Mutating a nanobody against an Opitutae VapC toxin

The target is a VapC family toxin from a type II toxin-antitoxin system in Opitutae. The binder, a nanobody of 122 residues, sits on a largely helical site with adjoining loops.

Target sequence: MIAFDTNHLLRHVLDDDTKQCAHVHSLIESAESADEQIHLLDLVLMETCWVLQSGMDFDREGWCHVLDNLLQDPVFSFDDSGRLWKALDRYRKGKADFDDYLILGHSESIGAKLETFDKKLKKEL

Starting nanobody: QVQLQESGGGLVQAGDSLRLSCTTSGSTYRVKNSGWFRQAPGEEREFGASINLVGITKYADSVKGRFTISRDNAKNTVYLQMNSLKAEDTAVYYCAAARYWSGNSASGYRYWGQGTQVTVSS

Numbering is sequential along each chain, with no antibody scheme applied. All structures and outcomes here are computed, and none is an experimental measurement.

The toxin's site combines acidic residues (Asp15, Asp17, Glu32, Asp73) with nonpolar ones (Val13, Leu14, Ile28, Phe58). Initially, the nanobody's CDR1 reaches from Asp15 to Pro74, CDR2 lies by Val13 and Leu14, and CDR3 meets Asp15, Asp17 and the helix around Ile28. All mutations are in the nanobody, and each mutant is compared with the parent sequence, meaning the best design so far.

The mutant p.Thr28Arg/p.Trp101His/p.Ser102Asn is predicted to stabilize the complex. In CDR1, Thr28 has no consistent contact, whereas arginine grazes the toxin's Asn69 and Gln72. In CDR3, His101 keeps tryptophan's backbone hydrogen bond to target Asp15 but not its packing against Asp15 and Asp17, and Asn102 newly brushes Asp17. The binder's Tyr29 gains a backbone hydrogen bond to target Asn69, while its Lys32 trades Asn69 and Asp73 for the backbone of target His12. Smaller or more basic side chains may suit this acidic surface, but no single mutation can be credited. All three enter the parent sequence.

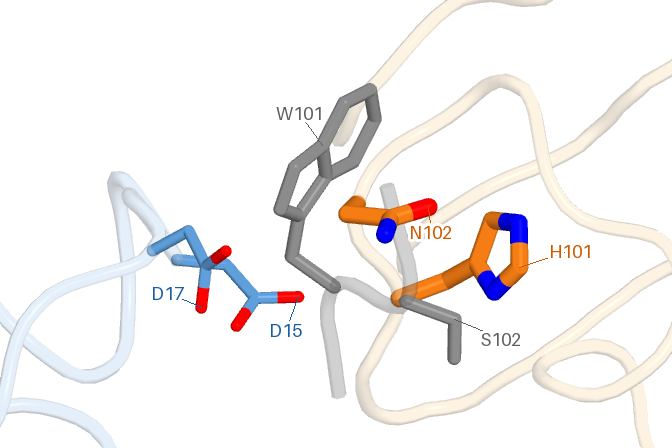
Binder mutations p.Trp101His/p.Ser102Asn near target Asp15 and Asp17, with old side chains in gray, new ones in orange and target residues in blue. Each close-up shows one of several predicted models, with close polar atoms joined by dashes; the text goes by what most predictions agree on, which may be fewer bonds.

With p.Arg28Thr/p.His101Phe/p.Asn102Ser, affinity is expected to fall. Positions 28 and 102 revert, with Thr28 still grazing the toxin and Ser102 hydrogen bonding to its Asp15. Phe101 retains the backbone bond to Asp15. However, the binder's Lys32 returns to its earlier partners and Tyr29 loses its bond to target Asn69, so the previous arrangement of CDR1 may be preferable. The parent sequence is retained.

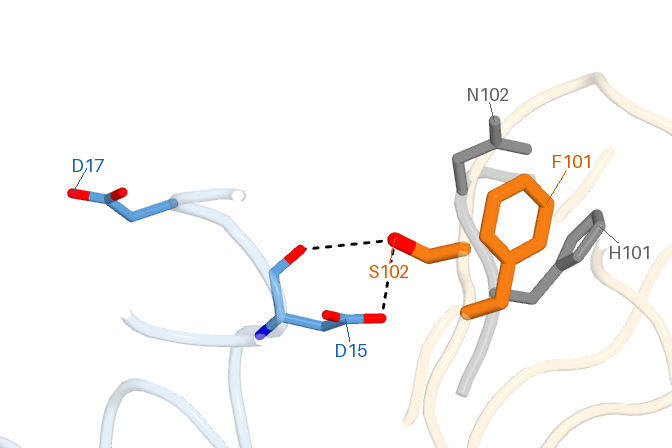
Binder mutations p.His101Phe/p.Asn102Ser beside target Asp15 and Asp17.

The CDR3 mutation p.Tyr100Ser is predicted to be strongly deleterious. Tyrosine rests against the toxin's His25, and with serine no reliable binding pose emerges. Serine is presumably too short to cover that helix face, and it is not kept.

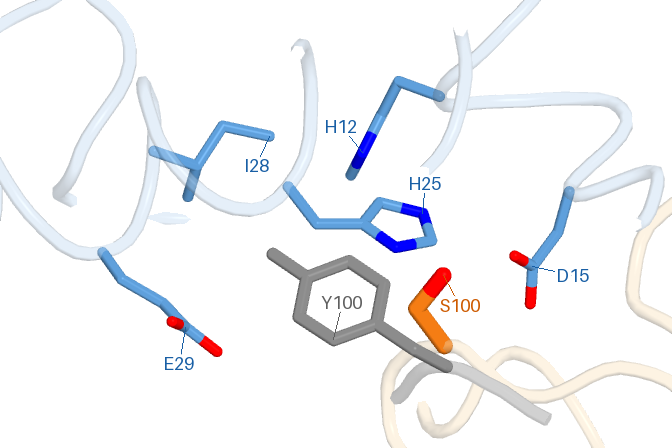
Binder p.Tyr100Ser, overlaid on the parent's pose, with target His12, Asp15, His25, Ile28 and Glu29.

In CDR1, p.Asn33His is expected to enhance affinity. Asparagine hydrogen bonds to target Asp15, and histidine both keeps that bond and packs against the residue. The binder's His101 also settles against target Asp17, although its Leu53 loses touch with Val66. The imidazole ring probably helps by adding surface while still donating a hydrogen bond to the carboxylate. His33 joins the parent sequence.

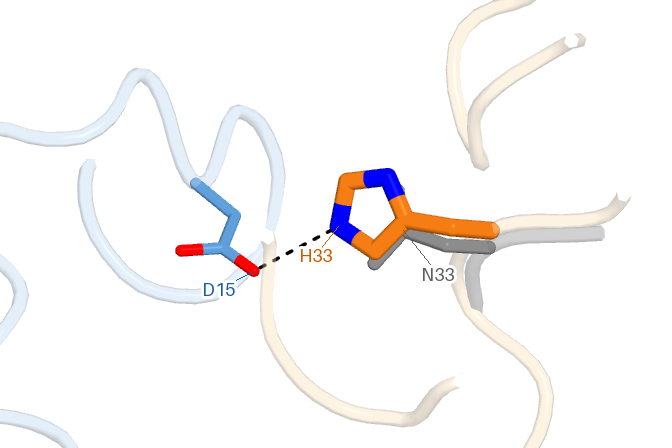
Binder p.Asn33His next to target Asp15.

Combining p.His33Tyr/p.Asn52Tyr/p.Arg99Tyr is predicted to destabilize the complex severely. In the parent, His33 bonds to target Asp15, CDR2's Asn52 just reaches Leu14, and CDR3's Arg99 forms salt bridges with Glu32 and Asp73. The mutant cannot be placed with confidence. Lost charge pairing and crowding by the new rings are both plausible causes, and none of these mutations is kept.

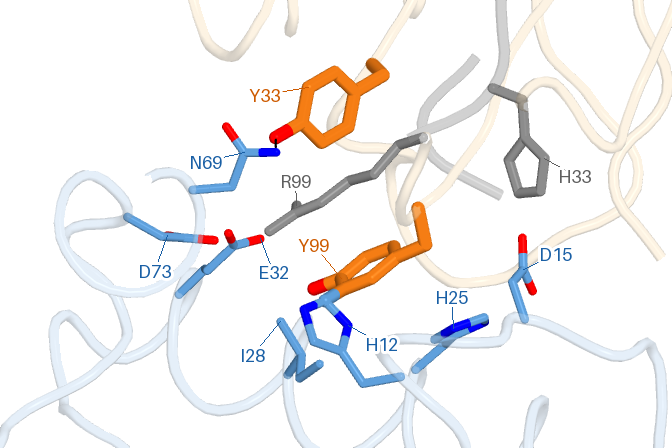
Binder mutations p.His33Tyr/p.Arg99Tyr among target His12, Asp15, His25, Ile28, Glu32, Asn69 and Asp73.

For p.His33Arg/p.Ile56Asn/p.Ser105Pro, the expectation is a large reduction in affinity. Arg33 only skims target Asp15, despite its complementary charge, where histidine bonds and packs. In CDR2, polar Asn56 gives up isoleucine's hydrophobic contact with target Met56. Position 105 has no regular contact either way, though proline could constrain CDR3. The binder's Lys32 also loses its bonds to target His12. Any of these could contribute, and the mutant is dropped.

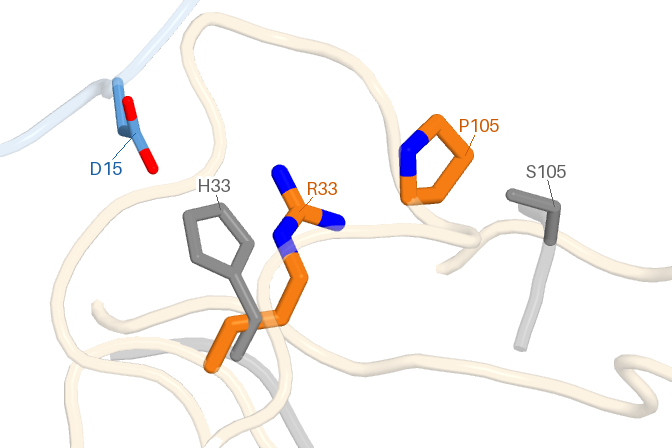
Binder mutations p.His33Arg/p.Ser105Pro, shown with target Asp15.

A strongly deleterious effect is predicted for p.Tyr29Leu. The CDR1 tyrosine lies against the toxin's Gln72, Asp73 and Pro74 while its backbone bonds to Asn69, and leucine yields no dependable pose. Flat aromatic rings pack well on proline, which a shorter, branched side chain may be unable to match. Tyr29 stays.

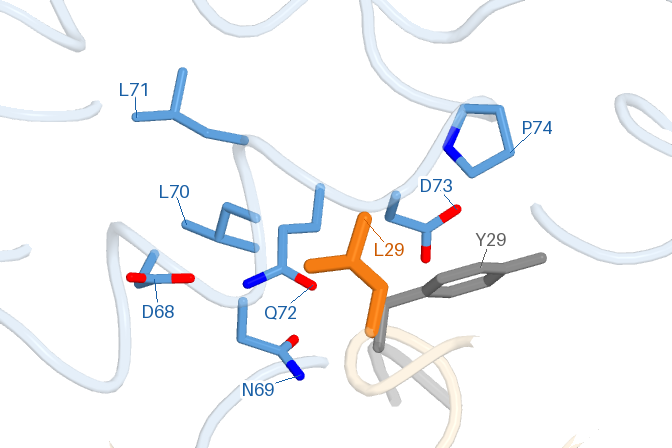
Binder p.Tyr29Leu, overlaid on the parent's pose, with target residues Asp68 through Pro74.

Next door in CDR1, p.Arg30Leu is predicted to be beneficial. Arginine forms a salt bridge with target Glu32, while leucine makes no lasting contact with the toxin. The contacts do not explain the gain, but they suggest that this salt bridge is dispensable. Leu30 is carried into the parent sequence.

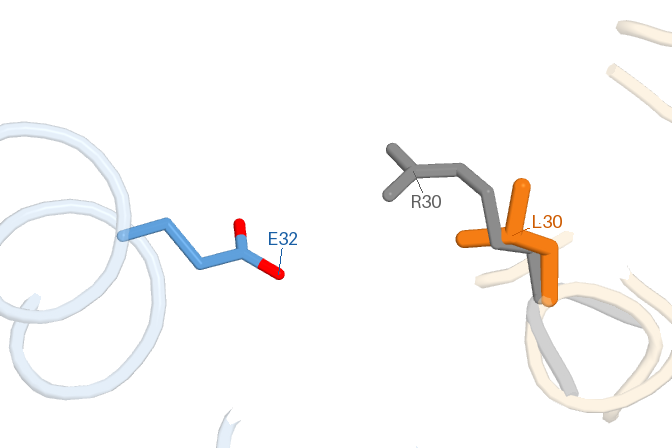
Binder p.Arg30Leu near target Glu32.

The mutation p.Tyr29Arg is expected to reduce affinity sharply. Arginine still lies along the toxin's Gln72, Asp73 and Pro74, but the backbone hydrogen bond to Asn69 disappears. Together with the leucine result, this suggests that the ring's shape helps seat CDR1 and that reaching the same neighbors is insufficient. The parent sequence keeps its tyrosine.

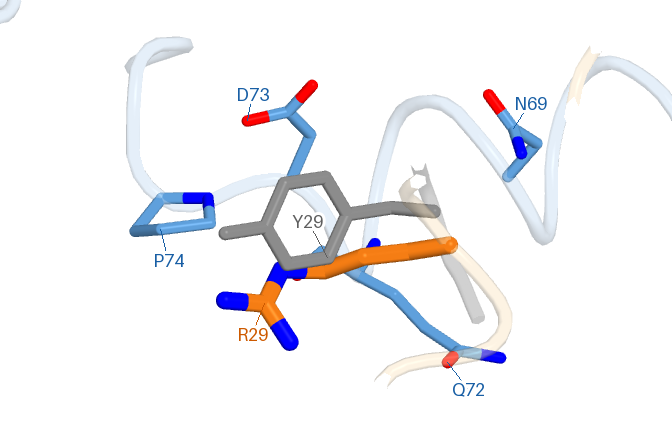
Binder p.Tyr29Arg against target Asn69, Gln72, Asp73 and Pro74.

The prediction for p.Tyr100Phe is essentially neutral. Phenylalanine preserves the packing on target His25 and also touches Ile28, while the binder's Lys32 gains a salt bridge to target Asp15. Set beside the serine mutant, this implies that the ring matters and the hydroxyl adds little. With no clear advantage, the mutation is not adopted.

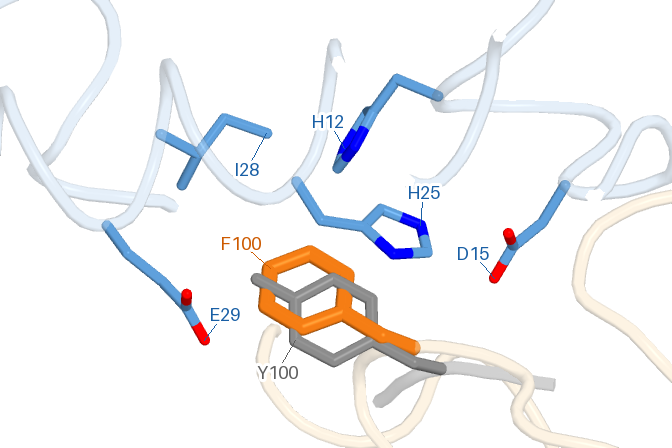
Binder p.Tyr100Phe with target His12, Asp15, His25, Ile28 and Glu29.

Introducing p.Arg99Glu is predicted to destabilize the complex greatly. Arginine pairs with the toxin's Glu32 and Asp73, whereas the glutamate mutant has no credible pose. A carboxylate placed between these acids would probably be repelled, and Arg99 remains.

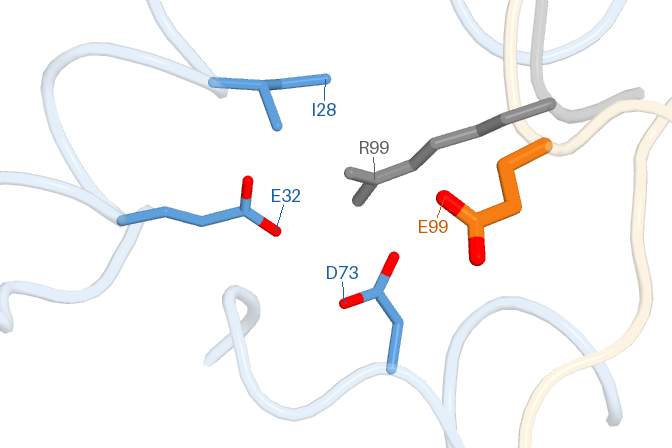
Binder p.Arg99Glu, overlaid on the parent's pose, with target Ile28, Glu32 and Asp73.

The mutant p.Asn52Asp/p.Leu53Phe/p.Tyr100Ser is expected to lose much of the parent's affinity. In the parent, Asn52 brushes target Leu14, Leu53 nestles against Val13, Val66 and Asn69, and Tyr100 covers His25. No convincing pose is found for the mutant, which is discarded. Since Ser100 has this effect alone, little can be concluded about the CDR2 mutations.

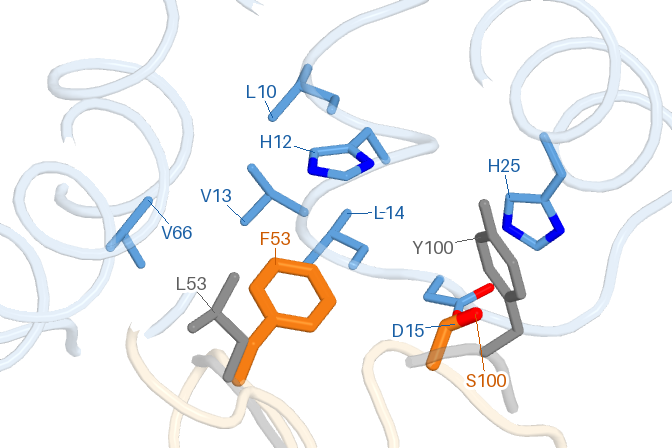
Binder mutations p.Leu53Phe/p.Tyr100Ser, overlaid on the parent's pose, with target Leu10, His12 through Asp15, His25 and Val66.

In CDR3, p.Arg99Pro is predicted to be highly deleterious. Proline cannot replace arginine's salt bridges to target Glu32 and Asp73, and the nanobody's placement becomes uncertain. Losing the charge and restricting the backbone could both matter. The parent sequence is unchanged.

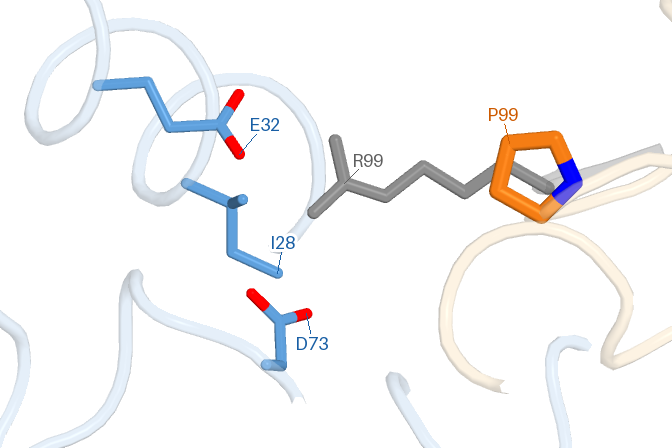
Binder p.Arg99Pro, overlaid on the parent's pose, with target Ile28, Glu32 and Asp73.

Together, p.Tyr29Trp/p.His33Tyr/p.Tyr100Trp are predicted to destabilize the complex. Trp29 reproduces tyrosine's contacts, and Tyr33 still packs on target Asp15 but now bonds to its backbone. Trp100 spreads from target His25 to His12 and Ile28 and hydrogen bonds to Glu29. Meanwhile, the binder's Lys32 loses its bonds to target His12, and its Ile56 leaves Met56. The larger rings may gain local contact at their neighbors' expense, although their effects cannot be separated. None is carried forward.

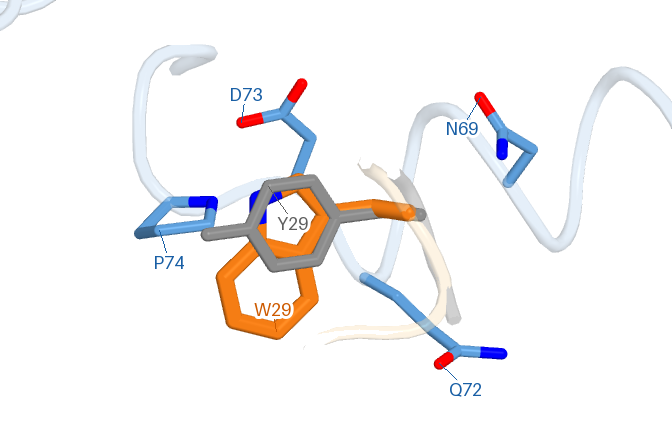
Binder p.Tyr29Trp with target Asn69, Gln72, Asp73 and Pro74.

A steep drop in affinity is expected from p.Arg28Tyr/p.Tyr29Lys/p.Arg99Asn. The pose shifts, and Tyr28, replacing a lightly contacting arginine, takes over Tyr29's place on target Gln72, Asp73 and Pro74. Lys29 inherits Arg99's salt bridges to target Glu32 and Asp73, while Asn99 merely grazes Asp15. The binder's Ile56 and framework Arg71 lose target Met56 and His65, respectively. Supplying similar chemistry from other positions apparently disturbs the wider fit, and the mutant is set aside.

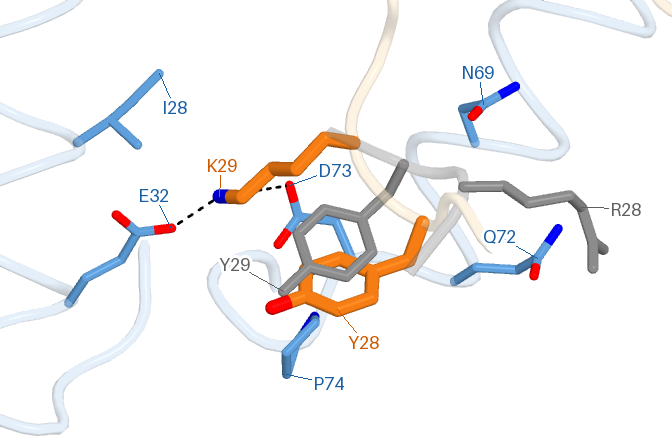
Binder mutations p.Arg28Tyr/p.Tyr29Lys with target Ile28, Glu32, Asn69, Gln72, Asp73 and Pro74.

The mutation p.Arg99Lys is predicted to be strongly deleterious. Lysine retains the salt bridges to target Glu32 and Asp73, yet CDR1 rearranges. The binder's Tyr29 loses its bond to target Asn69, and its Lys32 exchanges hydrogen bonds to His12 for interactions with Asn69 and Asp73. Charge alone therefore seems insufficient, and arginine's longer reach and flat guanidinium group may set the geometry. Arg99 is kept.

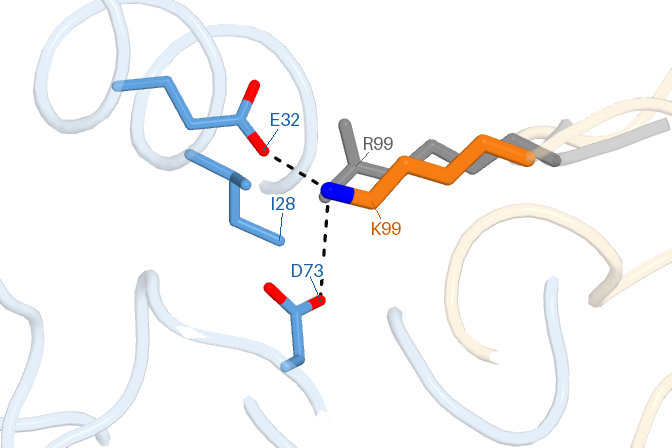
Binder p.Arg99Lys with target Ile28, Glu32 and Asp73.

The best design overall is p.Thr28Arg/p.Arg30Leu/p.Asn33His/p.Trp101His/p.Ser102Asn. It has a confidently modelled interface and is predicted to bind far better than the starting nanobody.

Final nanobody: QVQLQESGGGLVQAGDSLRLSCTTSGSRYLVKHSGWFRQAPGEEREFGASINLVGITKYADSVKGRFTISRDNAKNTVYLQMNSLKAEDTAVYYCAAARYHNGNSASGYRYWGQGTQVTVSS

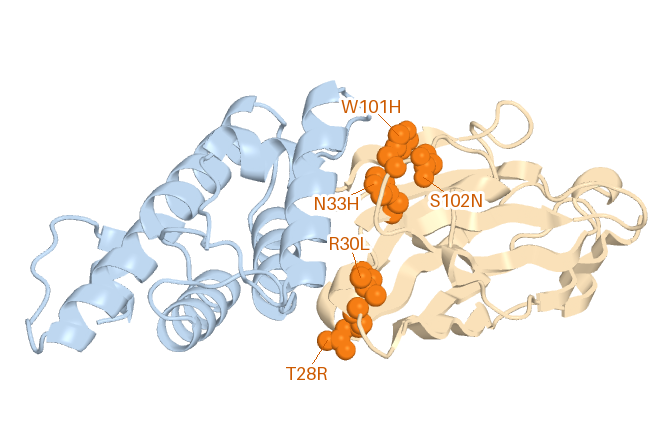
The whole final complex, with the target in pale blue, the binder in pale orange and side chains that differ from the start as orange spheres.

For this toxin, the predictions favor a binder with arginine at 99 between target Glu32 and Asp73, tyrosine at 29 over Gln72 through Pro74, and tyrosine or phenylalanine at 100 against His25. They favor histidine at 33 for target Asp15, and leucine over arginine at 30. The better models also have the binder's Lys32 bonded to target His12 and the backbone of its His101 bonded to Asp15. Nonpolar Leu53, Val54 and Ile56 in CDR2 cover target Val13, Leu14, Met56, Phe58 and Val66, and framework Arg71 and Asn73 meet His65, though none of these is tested alone. The predictions argue against replacing Arg99, even with lysine, against removing the ring at 29 or 100, and against enlarging several interface rings at once.